# Minibinder variants against phospholipase A2

The target was phospholipase A2 from Percomorphaceae.

Target sequence: MHLTHSLLIVLLGLPALLGYRAVWQFRSMILCTVPDSWPALDYADYGCYCGFGGSGAPLDELDRCCQIHDQCYNDAMQHDECWPILDNPYTEIYSYHCDKASRTVTCLSDNNPCETFICECDRNAAMCFANAQYNPENVNVPSDRCK

Starting binder sequence: DDEELDRLLRALYAILQRALDEGSFETSRDAIEYVYDGLEQRLSGEDPFHVQFIYIDYVDNPDDPEKVPRYAKLLKRAIGDILADRARARAAAQ

Folding the sequences together gives this model.
Amino acid sequence: MHLTHSLLIVLLGLPALLGYRAVWQFRSMILCTVPDSWPALDYADYGCYCGFGGSGAPLDELDRCCQIHDQCYNDAMQHDECWPILDNPYTEIYSYHCDKASRTVTCLSDNNPCETFICECDRNAAMCFANAQYNPENVNVPSDRCK
Amino acid sequence: DDEELDRLLRALYAILQRALDEGSFETSRDAIEYVYDGLEQRLSGEDPFHVQFIYIDYVDNPDDPEKVPRYAKLLKRAIGDILADRARARAAAQ
Repeated sequence: MHLTHSLLIVLLGLPALLGYRAVWQFRSMILCTVPDSWPALDYADYGCYCGFGGSGAPLDELDRCCQIHDQCYNDAMQHDECWPILDNPYTEIYSYHCDKASRTVTCLSDNNPCETFICECDRNAAMCFANAQYNPENVNVPSDRCK
Repeated sequence: DDEELDRLLRALYAILQRALDEGSFETSRDAIEYVYDGLEQRLSGEDPFHVQFIYIDYVDNPDDPEKVPRYAKLLKRAIGDILADRARARAAAQ
């Protein structure tokens, strides 16, 4: 019942969901490098840069991963090879491979220059998350910690 | 219409808050589905990322009684941040 309802929402909303398929790609990369995670619960409200916000000094190594990812997306939107094509980095569909045995991600060679740039932003973040310590005290921090 | 979107966002925020105050899994699940349906075609280009990222995570296990209220809380935070960003943008434009 719920699975059928969720499937219908995805199928019926396909044009809008195609526009944001890059969100699903990044989530899949995180699951490749950190397979026991729940990416939204674990990373969507962490520190000063993971999920919400974008100011202040990063609180730890994981938060710095997110700061770099945020900057990477901003750089992509301003890059001359991407600018006329890239309206929203979350709409760029790229090719990647997950090696589950080594928990690593590779961006594939059939990406155009803009897809390569975004894919590398996401790949570097997913690999960075896997190597960073997770500090539960940095979940849902007050915004005044990020000044 | 900017005022109409603000009224919608505040109403959806309140629905999530009431669901969290009641504390039941079913109330939180129903609130998430209602809010996502209400926002799906109203947010544009700027950054619906957090709403969609939360929803994609939620649909992988929509019957988990421990995680579902946590997704409702994240979704409320996302809407609150959208409202705050819009208020700052209005203040800066004056």

All structures and binding effects described here were predicted by computation, and none was measured experimentally.

## 1. Arg29Asn

Arg29, in the binder's second helix, had no stable contact with the target. Changing it to asparagine was predicted to weaken binding greatly, and the mutant could not be placed reliably. The contacts did not explain this, though the arginine may have supported the binder's own fold.

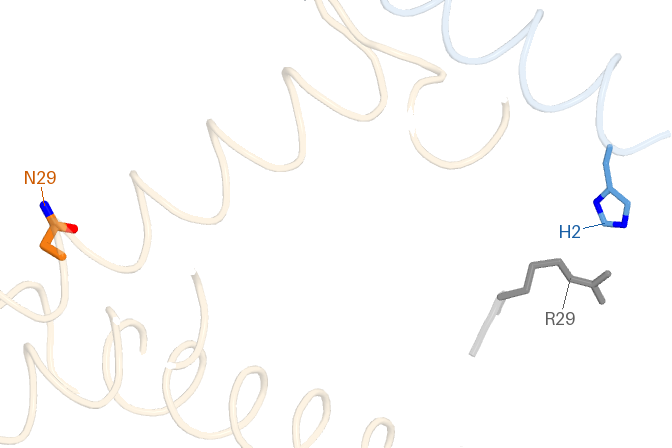
Arg29Asn overlaid on the earlier pose, with the old side chain gray, the new one orange and target His2 blue. Each close-up shows one of several predicted models, with close polar atoms joined by dashes; only those that persist from model to model count as bonds in the text.

## 2. Gln52Val

Binder Gln52, in helix 3, rested against target Tyr20. The valine mutant was predicted to bind worse than the running best, still the starting design. Valine touched target Tyr20 and Val23, but the binder shifted and its Asp81 left target Phe52, possibly outweighing the added nonpolar contact.

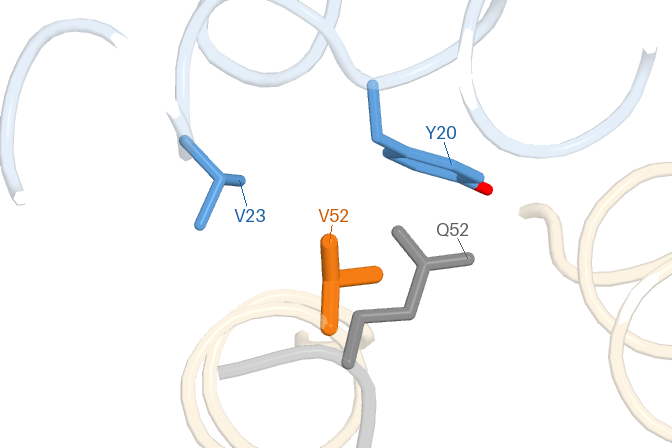
Gln52Val beside target Tyr20 and Val23.

## 3. Tyr71Arg

In binder helix 4, Tyr71 lay against target Leu41. Arginine here was predicted to diminish binding sharply. No credible complex emerged, perhaps because a flexible, charged side chain covered the leucine less well than an aromatic ring.

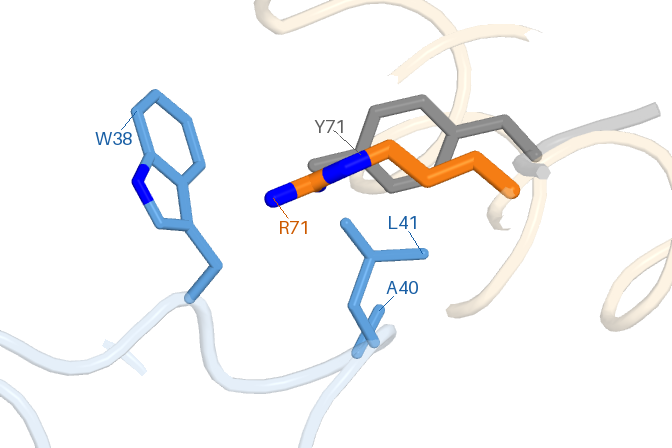
Tyr71Arg superimposed on the earlier pose, with target Trp38, Ala40 and Leu41.

## 4. Asp57Glu

Binder Asp57, in helix 3, formed a salt bridge with target Arg27, touched Trp38 and Ala40, and hydrogen-bonded to the Ala40 backbone. Glutamate was predicted to leave binding about the same, so the running best stood. The longer acid kept those contacts and reached target Pro39 and the Leu41 backbone as the binder shifted, without evident net benefit.

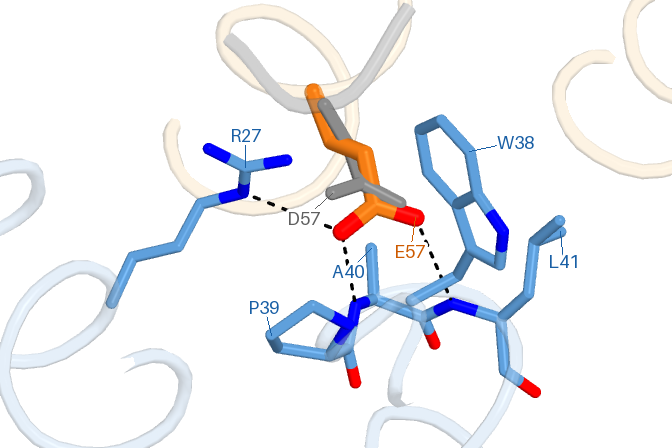
Asp57Glu among target Arg27, Trp38, Pro39, Ala40 and Leu41.

## 5. Asp81Leu

Asp81, in binder helix 4, touched target Phe52. With leucine there, the design was predicted to bind far more weakly. Leucine still met Phe52, now joined by binder Leu74, but binder Asp57 lost target Trp38. The extra hydrophobic surface may have drawn the binder into a poorer position.

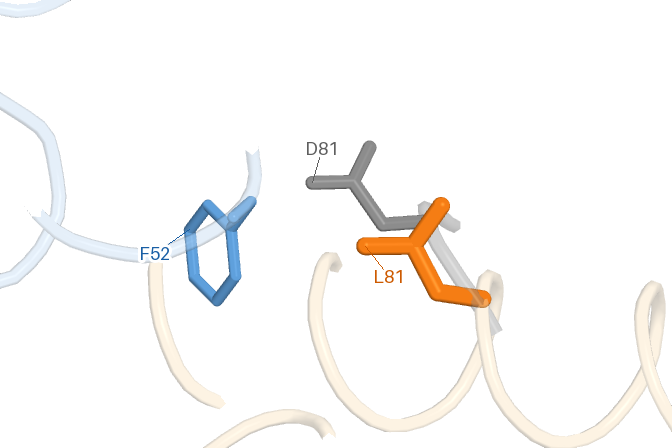
Asp81Leu next to target Phe52.

## 6. Asp57Phe

Phenylalanine replaced binder Asp57, the partner of target Arg27, Trp38 and Ala40. The mutation was predicted to weaken binding severely, leaving no dependable binding geometry. A likely cause was that the bulky ring could neither pair with arginine's charge nor accept the backbone hydrogen bond.

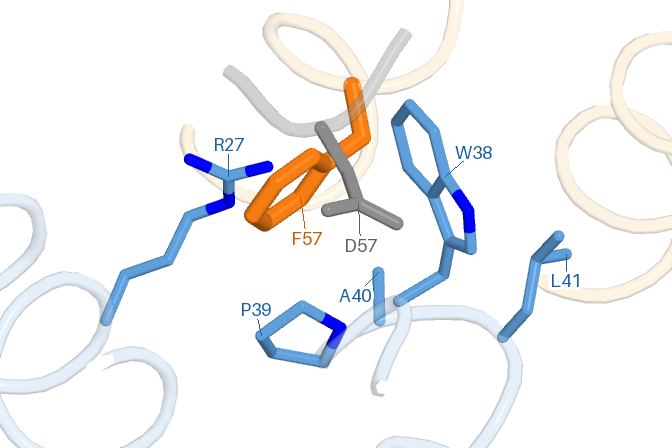
Asp57Phe overlaid on the earlier pose, with target Arg27, Trp38, Pro39, Ala40 and Leu41.

## 7. Arg77Lys

Binder Arg77, in helix 4, made a salt bridge with target Asp45 and leaned on Phe52. Lysine was predicted to strengthen binding, and this mutant became the running best. It kept the salt bridge but left Phe52. Binder Glu46 and Ile82 gained target Tyr90 and Phe52, respectively, while binder His50 lost its packing against target Gly51. The smaller cation may have let the helices settle more favorably.

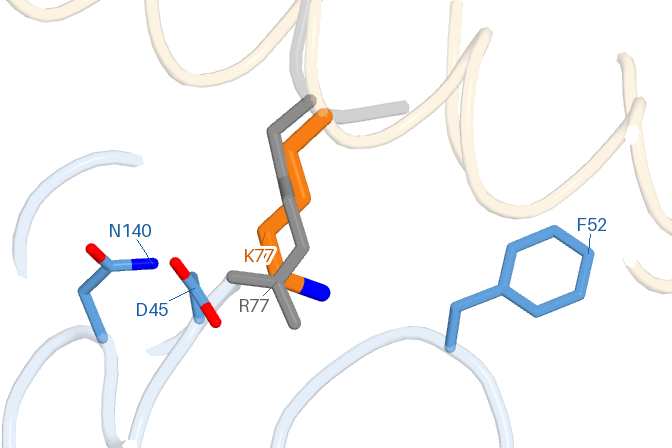
Arg77Lys with target Asp45, Phe52 and Asn140.

## 8. Leu74Tyr

Binder Leu74, in helix 4, had nestled against target Ala40 and Leu41 in the starting design. The tyrosine mutant was predicted to bind much worse. Its placement was uncertain, and the larger, polar-tipped ring probably did not fit the space.

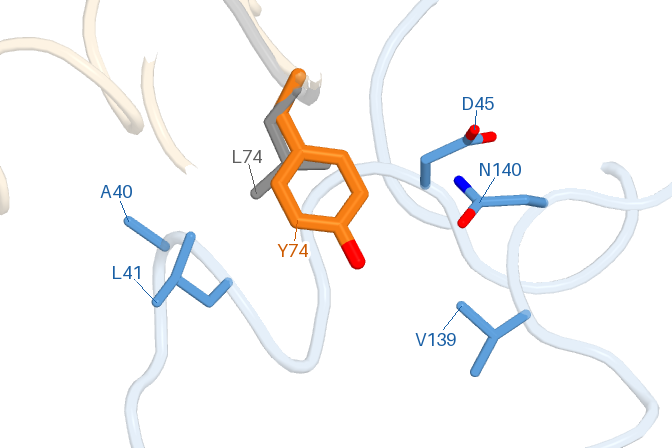
Leu74Tyr with target Ala40, Leu41, Asp45, Val139 and Asn140.

## 9. Asp57Glu on the Lys77 background

In the running best, binder Asp57 paired with target Arg27, touched Trp38 and Ala40, and hydrogen-bonded to the Ala40 and Leu41 backbone. Glutamate was now predicted to boost binding and was carried forward. It preserved these contacts and added target Pro39, while binder Leu74 gained target Ala44. Since the same mutation had been neutral alongside Arg77, the pose adopted with Lys77 may have suited the longer acid.

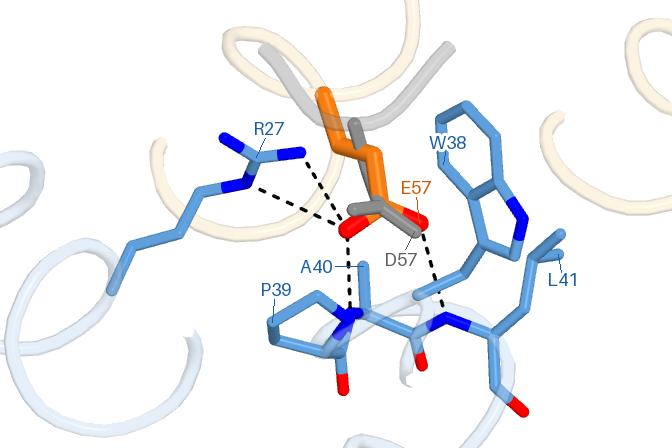
Asp57Glu with target Arg27, Trp38, Pro39, Ala40 and Leu41.

## 10. Val59Ile

Binder Val59, in helix 3, had no persistent target contact in the running best. Isoleucine was predicted to make little difference and was not kept. It also found no lasting partner, which probably left its extra carbon unused, and binder Leu74 lost target Ala44.

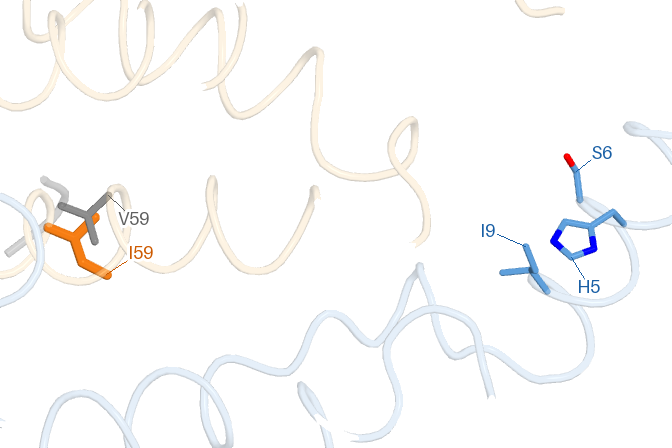
Val59Ile with target His5, Ser6 and Ile9.

## 11. Phe53Val

Phe53, in binder helix 3, sat among target Val23, Arg27, Pro39 and Ala40. Shrinking it to valine was predicted to diminish binding drastically. No reliable complex was obtained, suggesting that valine was too small to fill this largely nonpolar site.

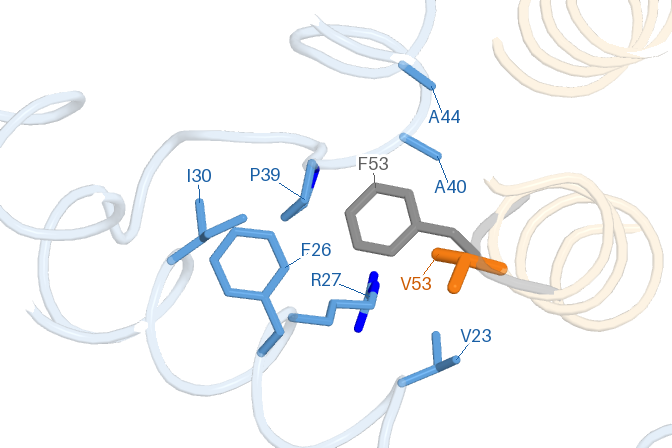
Phe53Val superimposed on the earlier pose, with target Val23, Phe26, Arg27, Ile30, Pro39, Ala40 and Ala44.

## 12. Asp47Ala

Binder Asp47, early in helix 3, only grazed target Phe52. The alanine mutant was predicted to bind more tightly and became the running best. Alanine was equally peripheral, but binder Glu46 gained target Phe52 and binder His50 regained target Gly51. Removing the charge may have helped these neighbors approach the target loop.

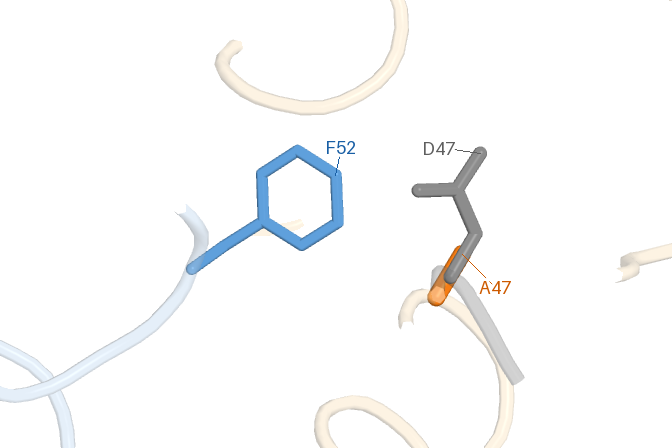
Asp47Ala near target Phe52.

## 13. Asp37Val and Pro48Leu

Binder Asp37, in helix 2, had no regular target partner, and Pro48, in helix 3, had none either. Together, valine at 37 and leucine at 48 were predicted to strengthen binding, and both were kept. Val37 just brushed target Leu8, as Leu48 did target Ala16. Binder Gln52 gained a hydrogen bond to the Ala16 backbone, and binder Ile54 met target Ala44. Meanwhile, binder Glu46 lost a hydrogen bond to target Tyr90, Asp60 its salt bridge to target Arg27, and Leu74 its contact with target Ala40. A more regular helix or a less polar face could have helped, but neither mutation was tested alone.

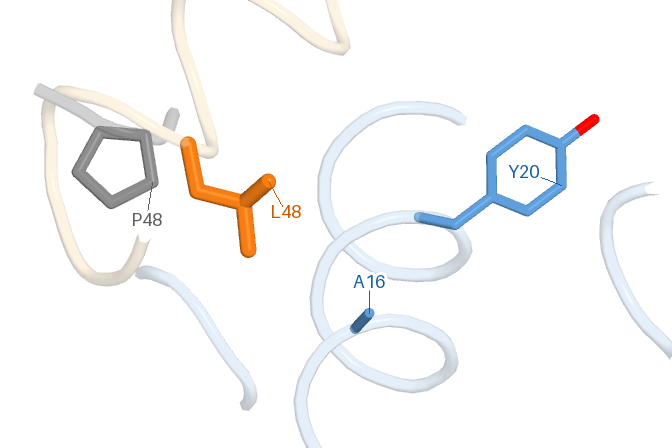
Pro48Leu with target Ala16 and Tyr20.

## 14. Asp85Glu

Binder Asp85, in helix 4, contacted target Phe52. Predicted binding was essentially unchanged with glutamate, so aspartate stayed. The longer side chain met the same ring with the same charge, apparently adding nothing.

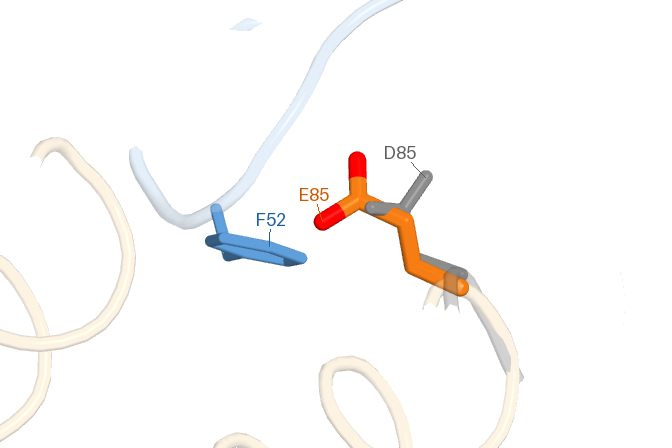
Asp85Glu beside target Phe52.

## 15. Glu46Tyr

Glu46, in binder helix 3, touched target Phe52 and Tyr90 and hydrogen-bonded to the Gly53 backbone. The tyrosine mutant was predicted to bind about as well and was not adopted. It retained those contacts, packed against target Gly53 and added a hydrogen bond to the Gly51 backbone. Binder Asp60 and Leu74 recovered target Arg27 and Ala40, respectively, while binder Ile54 lost target Ala44. These changes may have balanced out.

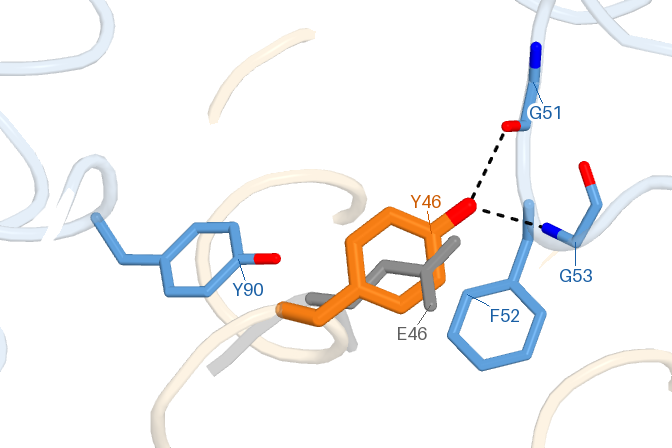
Glu46Tyr with target Gly51, Phe52, Gly53 and Tyr90.

## 16. Ile56Leu

Binder Ile56, in helix 3, lay against target Tyr20, Val23, Trp24 and Arg27. Leucine was predicted to leave binding roughly level, and the running best remained. It touched only Tyr20 and Val23, and binder Phe53 lost target Phe26. Covering Tyr20 and Val23 may have been sufficient here.

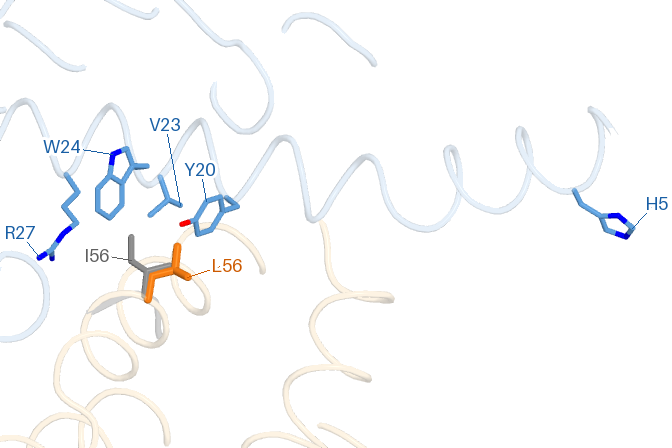
Ile56Leu with target His5, Tyr20, Val23, Trp24 and Arg27.

## 17. His50Phe and Glu57Asp

In binder helix 3, His50 touched target Ala44, Gly51 and Phe52, while binder Glu57 engaged target Arg27, Trp38, Ala40 and Leu41. Introducing phenylalanine at 50 and aspartate at 57 was predicted to weaken binding, and neither was kept. Phe50 had the same partners as histidine. Asp57 held the salt bridge and Ala40 but lost Trp38 and the Leu41 hydrogen bond. Binder Asp60 regained target Arg27, Leu74 exchanged target Ala44 for Ala40, and binder Phe53 lost target Phe26. A cost from the shorter acid would fit mutant 9, but the effects were not separated here.

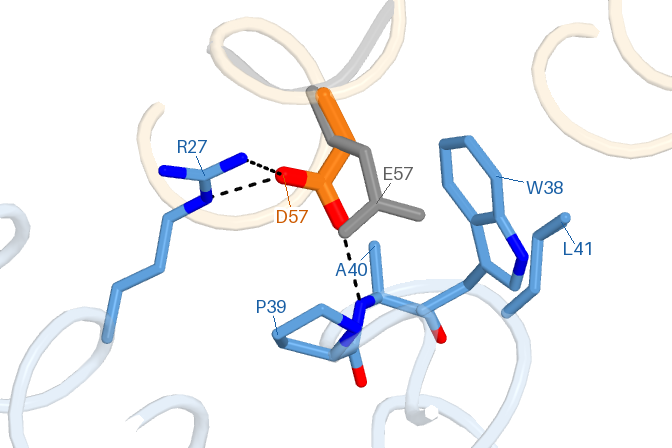
Glu57Asp with target Arg27, Trp38, Pro39, Ala40 and Leu41.

## The overall best design

Mutant 13 ranked highest and was predicted to bind far more tightly than the start. It carried Asp37Val, Asp47Ala, Pro48Leu, Asp57Glu and Arg77Lys.

Final binder sequence: DDEELDRLLRALYAILQRALDEGSFETSRDAIEYVYVGLEQRLSGEALFHVQFIYIEYVDNPDDPEKVPRYAKLLKKAIGDILADRARARAAAQ

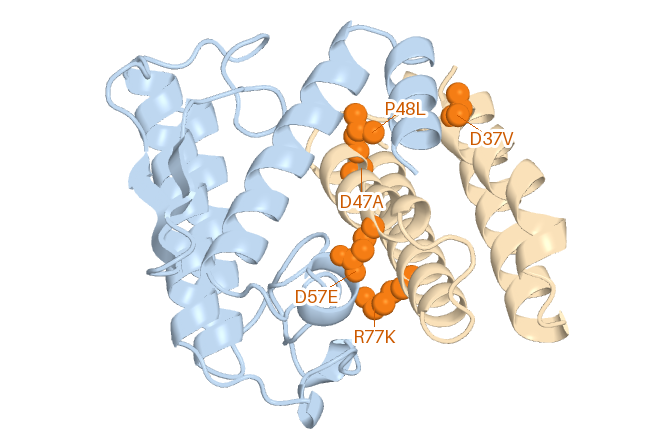
The final complex, with the target pale blue, the binder pale orange and side chains that differ from the start as orange spheres.

## What this target wants from a binder

The predictions favored an interface carried by binder helices 3 and 4, with a large aromatic at 53 against target Val23, Phe26, Pro39 and Ala40. They also favored an acid at binder position 57 for target Arg27 and the Ala40 and Leu41 backbone, preferably glutamate once binder Lys77 paired with target Asp45. Binder Tyr71 and Leu74 suited target Leu41, and either isoleucine or leucine served at 56. At the binder's rim, alanine at 47 and the combination of Val37 and Leu48 were preferred, while positions 46, 59 and 85 tolerated the substitutions tried.

The predictions argued against giving the binder a small residue at 53, an aromatic at 57 or 74, arginine at 71, valine at 52 or asparagine at 29. Leucine at 81 was also disfavored despite facing target Phe52, so a nonpolar neighbor alone did not justify a nonpolar replacement.